Designing a minibinder against a bulb-type lectin domain protein

Target, a bulb-type lectin domain-containing protein from Cupriavidus alkaliphilus (possibly just one domain): MKKRALAALLICAISISSYASDRLNLGQKLYFGQNIESPNGQYRLHMESDQRLVLRQSGVEIWHVKGQYSEDRGAVRAELRSILGIISLDLINYRDEAVWSNPRWNYPGGVVPRLTHLQVQNDGNVVLYTRLNAE

Starting binder, 70 residues: MKKEFKKELPDHVELQMQKADGKEEEVIKKMKEDHEKILKKEGVDPADAEFDYLIEDGFVYAGLYFKRKD

The site centres on the target's N125–T130 strand, which the binder's first strand joins through backbone hydrogen bonds. Nearby are target W63 and a loop carrying P103, W105 and Y107. All structures and binding changes here come from computation, not experiment. Edits are always in the binder, and each mutant is built on and compared with the baseline, the best design so far.

E14→L/F59→H/Y61→M is inferior by the score. In the baseline, E14 lies against target V127 and Y129, F59 against target W63 and V65, and Y61 against target P103 and W105. The mutant cannot be placed reliably. Trading away large, flat rings may weaken packing, but no edit can be singled out.

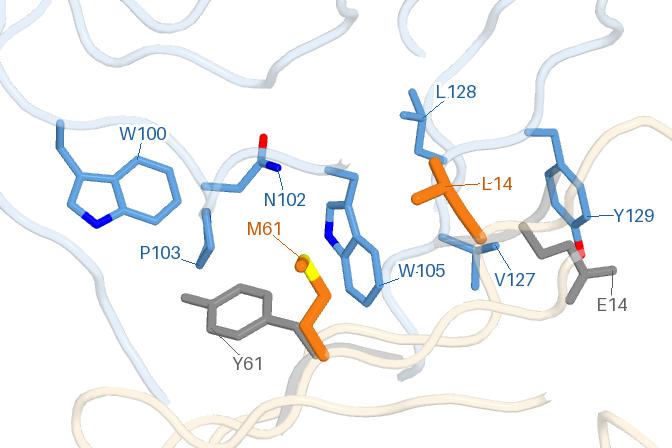
Y61→M and E14→L overlaid on the baseline pose near target P103, W105, V127 and Y129, with old side chains gray, new ones orange and target residues blue. Dashes in these pictures mark polar contacts in a single prediction; the discussion ignores those that don't recur across predictions.

With D52→V/Y53→F, predicted affinity is lower. Both original residues only graze target W105, and the more hydrophobic pair yields no dependable pose. Such marginal contacts don't explain the loss.

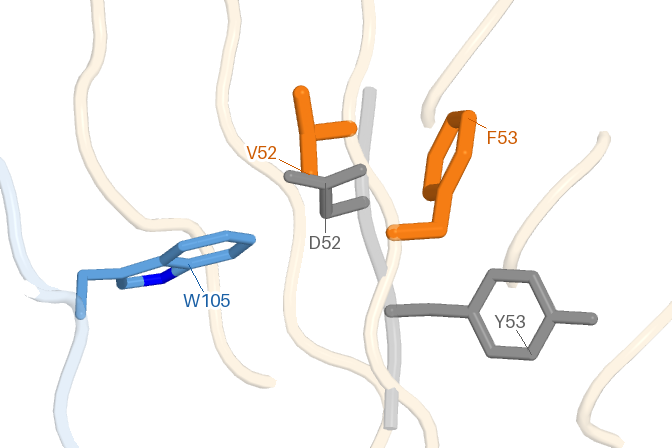
D52→V and Y53→F beside target W105.

V13→Y/E56→K/A62→P comes out inferior by the score, with its placement uncertain. V13 nestles among target Y107, T130 and L132, while E56 and A62 are peripheral. Tyrosine may crowd that niche, or proline, which lacks a backbone NH, may disrupt the binder's third strand.

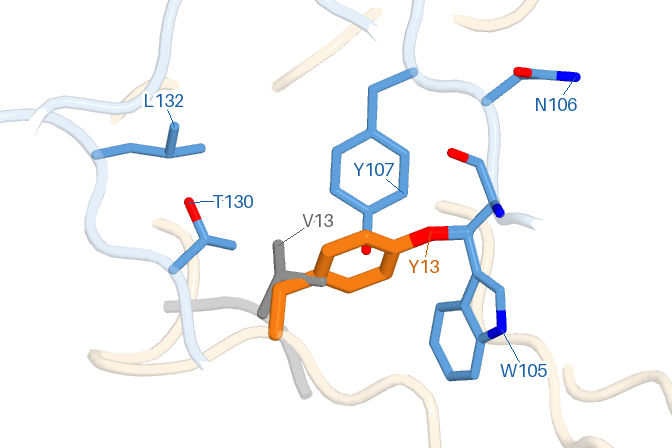
V13→Y among target Y107, T130 and L132.

L15→V/G63→F/R68→E has higher predicted affinity and becomes the baseline. V15 gives up side-chain contact with target L128 but keeps the backbone bond to it and still touches target W105. F63 presses against that tryptophan, which glycine hardly reached. E68 turns a like-charge pairing with target R131 into a salt bridge. Added aromatic packing and matched charges are both plausible contributors.

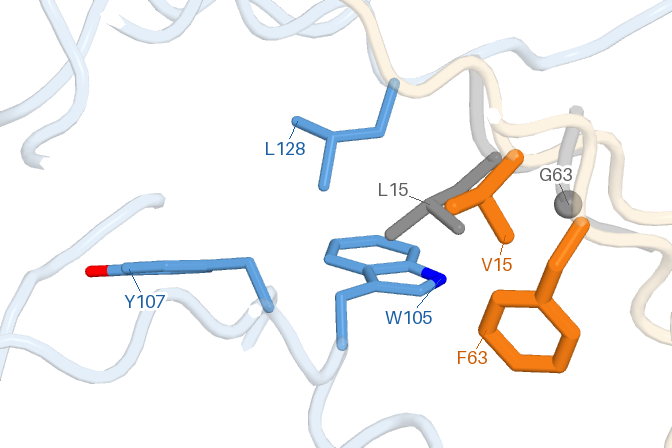
L15→V and G63→F near target W105, Y107 and L128.

F59→M/F63→Y leaves predicted affinity essentially unchanged, so the baseline stays. M59 keeps target W63 but loses target V65, and Y63 makes no lasting contact. Meanwhile K19 gains a hydrogen bond to the backbone of target I62, and Y61 reaches target W100, so gains and losses may cancel.

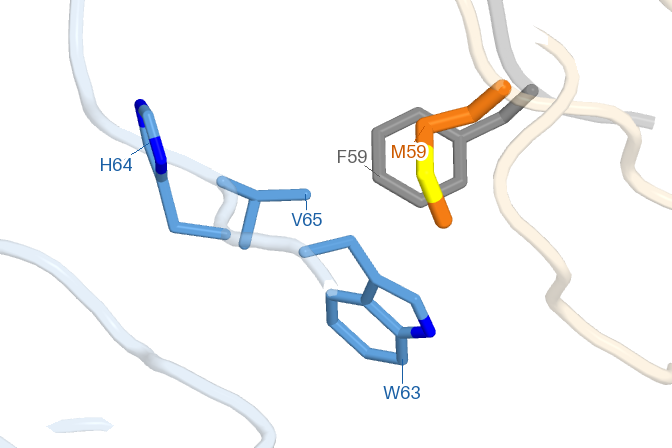
F59→M beside target W63, H64 and V65.

Predicted affinity is much lower for L9→I/Q16→Y/M17→A, which has no trustworthy pose. L9 had touched target P108 and V111, Q16 target V127, and M17 target W63 and W100. Alanine cannot fill methionine's space by those tryptophans, a likely cost, though the other edits may share the blame.

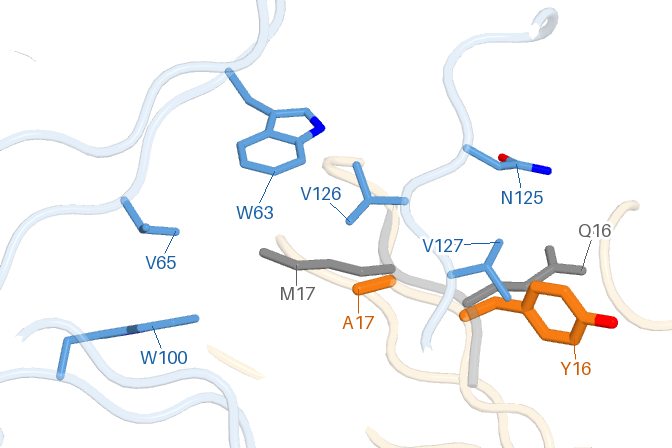
Q16→Y and M17→A overlaid on the baseline pose near target W63, W100, V126 and V127.

F59→Y alone is far inferior by the score. Phenylalanine rests against target W63 and V65, and adding just a hydroxyl leaves the binder without a reliable placement. Presumably this hydrophobic spot lacks either room or a hydrogen-bond partner for the polar tip.

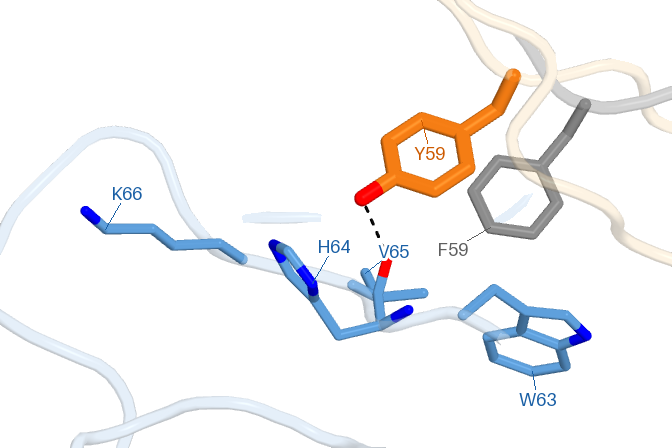
F59→Y near target W63, V65 and K66.

For M1→L/F59→R/Y61→W, predicted affinity is much lower and the pose is unresolved. M1 only brushes target N106, whereas Y61 sits against target N102 and P103. Arginine brings a charge to the spot by target W63 and V65, which fits a dislike of polarity there without isolating it.

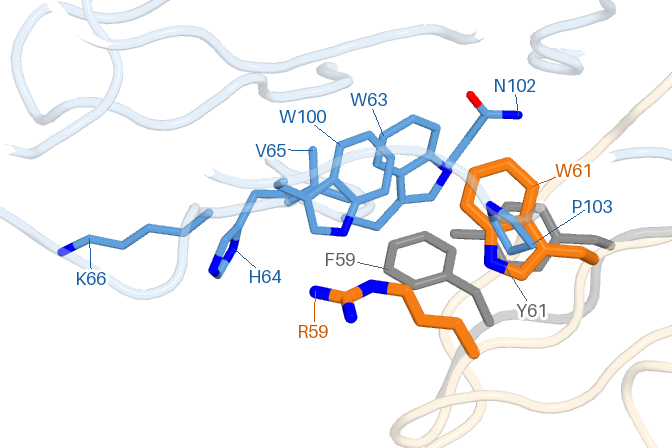
Y61→W and F59→R near target W63, V65, N102 and P103.

F59→W/Y61→W is inferior by the score. Both tryptophans keep their predecessors' contacts, W59 adds target W100, and D34 gains a hydrogen bond to target N125. The contacts don't account for the drop, a reminder that touching more of the target need not mean fitting it better.

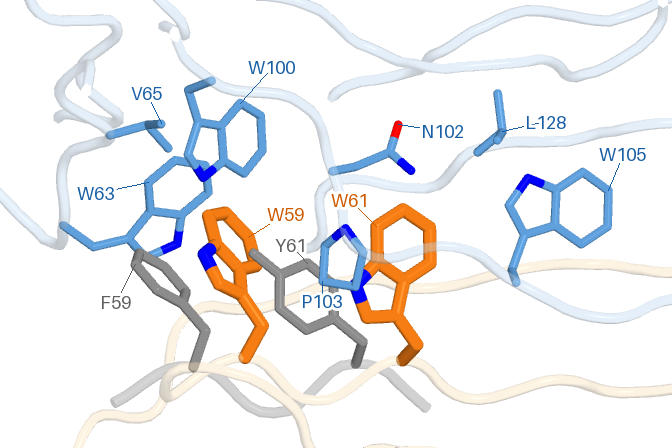
F59→W and Y61→W near target W63, V65, W100 and P103.

P10→E/V15→Y/L54→D lowers predicted affinity, and no dependable complex emerges. The baseline has P10 against target P108 and L132, V15 against target W105, and L54 against target P103. The mutant puts acids on nonpolar surfaces and a bulky ring in the paired strand, any of which could hurt.

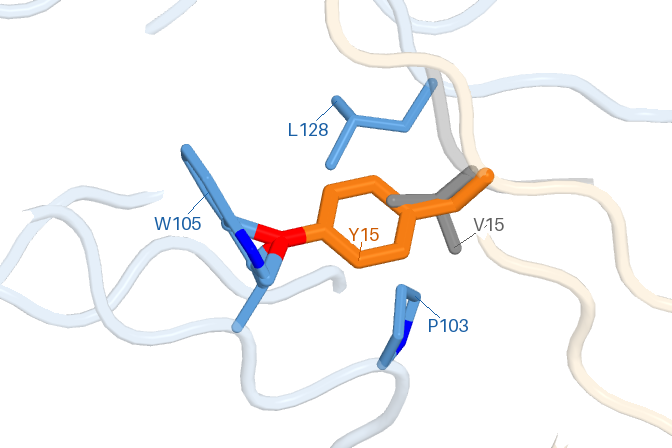
V15→Y near target P103, W105 and L128.

E14→R/K19→P is superior by the score and is carried forward. Glutamate was touching only target V127, while the longer arginine also lies along target Y129. P19 keeps lysine's contact with target W63, and H12 now meets target R131. Arginine suits aromatic neighbours, and proline offers a rigid, nonpolar surface to tryptophan, so either could help.

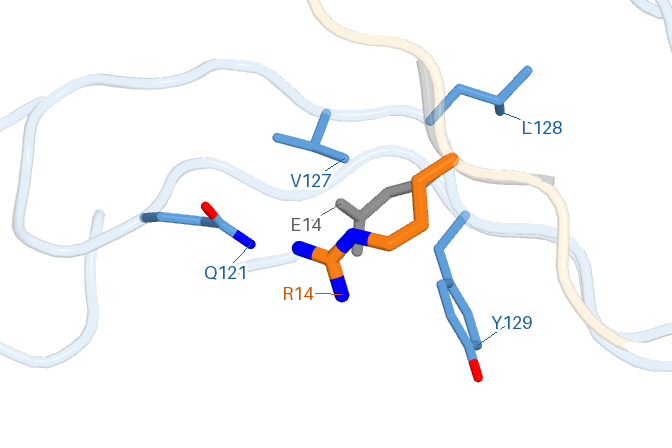
E14→R near target Q121, V127 and Y129.

Predicted affinity is higher with M31→H/D34→R, the next baseline. Neither methionine nor histidine at 31 holds a steady contact. D34 only skimmed target N125, whereas R34 forms a salt bridge with target D123. Elsewhere, H12 and Q18 lose hydrogen bonds to target Y129 and N125 respectively, and Y61 leaves target N102. This pair alone cannot show which edit helps.

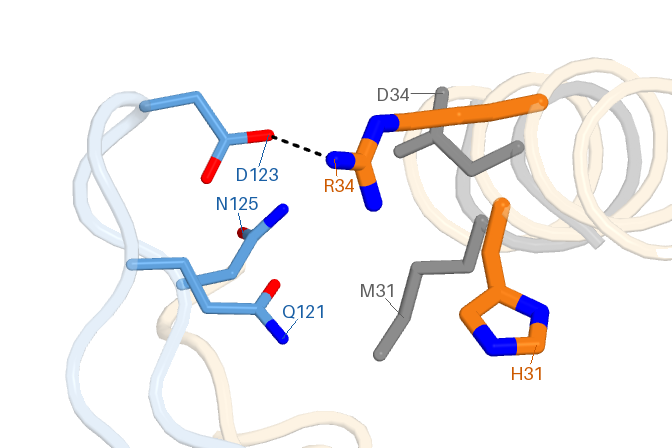
D34→R and M31→H near target Q121, D123 and N125.

M1→L/M17→D/Y65→M is far inferior by the score and cannot be docked with confidence. M1 has no stable contact to lose, but M17 lies against target W63 and W100, and Y65 both touches and hydrogen-bonds to target W105. Putting an acid beside tryptophans is probably costly, as is removing the tyrosine's ring and hydroxyl.

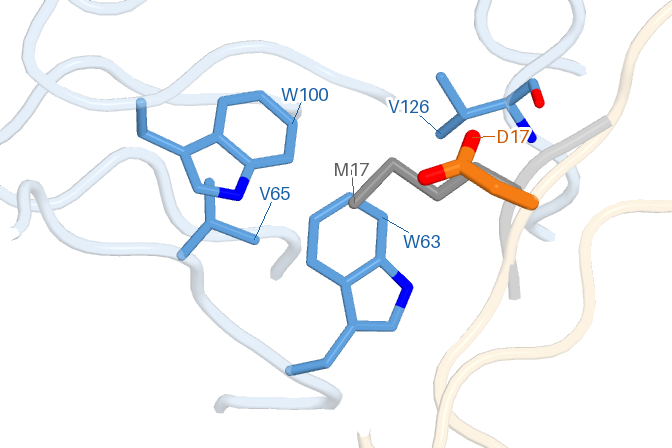
M17→D overlaid on the baseline pose near target W63, W100 and V126.

The reversion R34→D gives higher predicted affinity and is kept. The salt bridge to target D123 disappears and D34 has no steady partner, but L9, P10 and V13 gain contact with target G110, L132 and T130 respectively. The binder may seat better without the arginine. Since H31 is now the only difference from the baseline before M31→H/D34→R, that earlier gain points to the histidine, although its contacts don't show why.

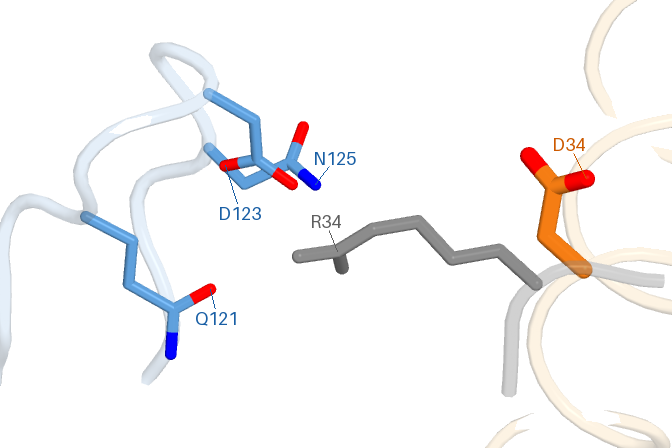
R34→D near target Q121, D123 and N125.

With H12→Q/P19→M, predicted affinity is much lower and the binding mode is uncertain. H12 had rested against target R131 and P19 against target W63. Both rings give way to flexible chains, which might loosen the paired strand at either end.

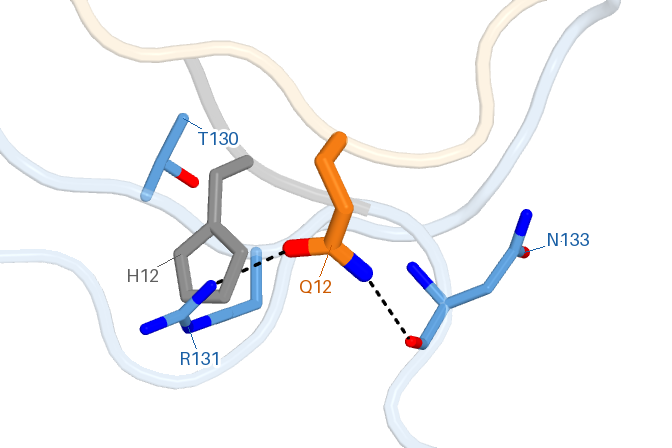
H12→Q near target T130, R131 and N133.

K3→E/E56→Y/E68→Y proves far inferior by the score. K3 and E68 were only grazing target P108 and R131 respectively, and their replacements make no steady contact. Y56 settles against target P103, R14 gains target Q121 and V127, and M17 gains target V126. However, F5 loses target P108, and L9 loses target G110 and V111. The loosening of the binder's N-terminal loop may outweigh the gains.

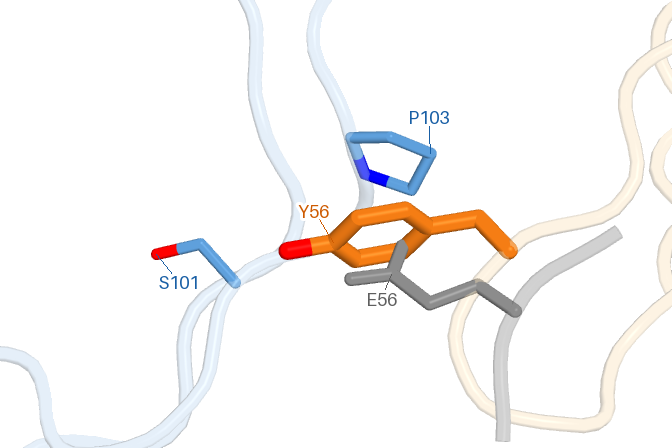
E56→Y beside target S101 and P103.

Q18→M/F59→M/A62→S is superior by the score and is adopted. Q18 had no lasting contact, while M18 lies across target D123, G124 and N125. M59 again keeps target W63 and drops target V65, and position 62 stays off the interface. The pose shifts: K3 and F5 reach target W105 and L9 reaches target Y107, while L9, P10 and V13 lose target G110, P108 and T130 side contacts respectively. M18's new packing is a plausible contributor, but it is not isolated.

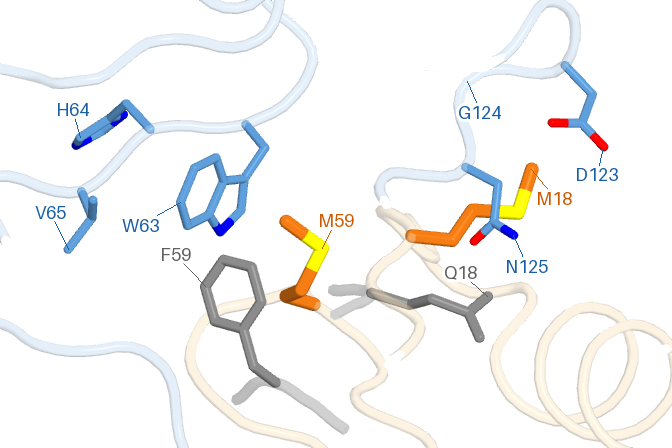
F59→M and Q18→M near target W63, V65, D123, G124 and N125.

That design is the overall best. It carries E14→R/L15→V/Q18→M/K19→P/M31→H/F59→M/A62→S/G63→F/R68→E, has far higher predicted affinity than the start, and its interface is modelled with confidence.

Final binder: MKKEFKKELPDHVRVQMMPADGKEEEVIKKHKEDHEKILKKEGVDPADAEFDYLIEDGMVYSFLYFKEKD

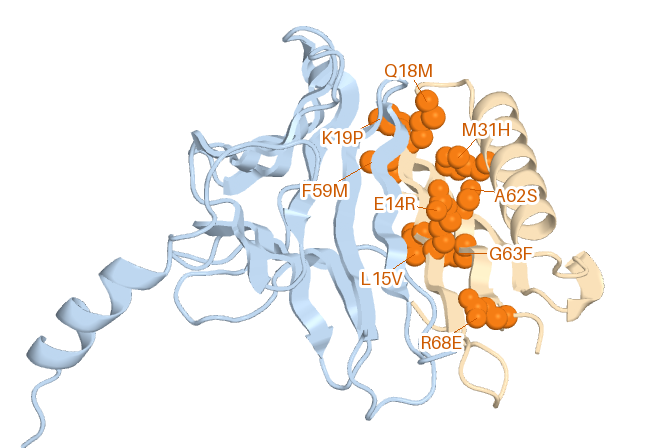
The whole final complex, with the target pale blue, the binder pale orange and side chains that differ from the start as orange spheres.

The predictions favor a binder that extends the target's sheet, with backbone bonds from binder positions 11, 13, 15 and 17 to target L132, T130, L128 and V126. Along that strand they favor compact valines at 13 and 15, methionines at 17 and 18, and proline at 19, which ends up against target L55, I62 and W63. H12 bonds to target Y129 and R131, and R14 covers target V127. Most of these preferences come from grouped edits, so they are provisional.

Around the strand, the favored design surrounds target W105 with side chains including the aromatic F5, F63 and Y65, and meets target P103 with L54, Y61 and F63. Binder L9 supplies a hydrophobic contact with target Y107, P108, V111 and L132. Position 59 does best with phenylalanine or methionine against target W63. At the rim, binder E68 pairs with target R131, K30 with target D123, and H31 with target N125.

The clearest things to avoid, by these predictions, are tyrosine at 59 and arginine at 34, each tested by a single edit. Other polar or larger residues at 59, tryptophan at 61, tyrosine at 13 or 15, and alanine or aspartate at 17 appear only in inferior mutants. An added contact, even a salt bridge, is favored only if the interface as a whole benefits.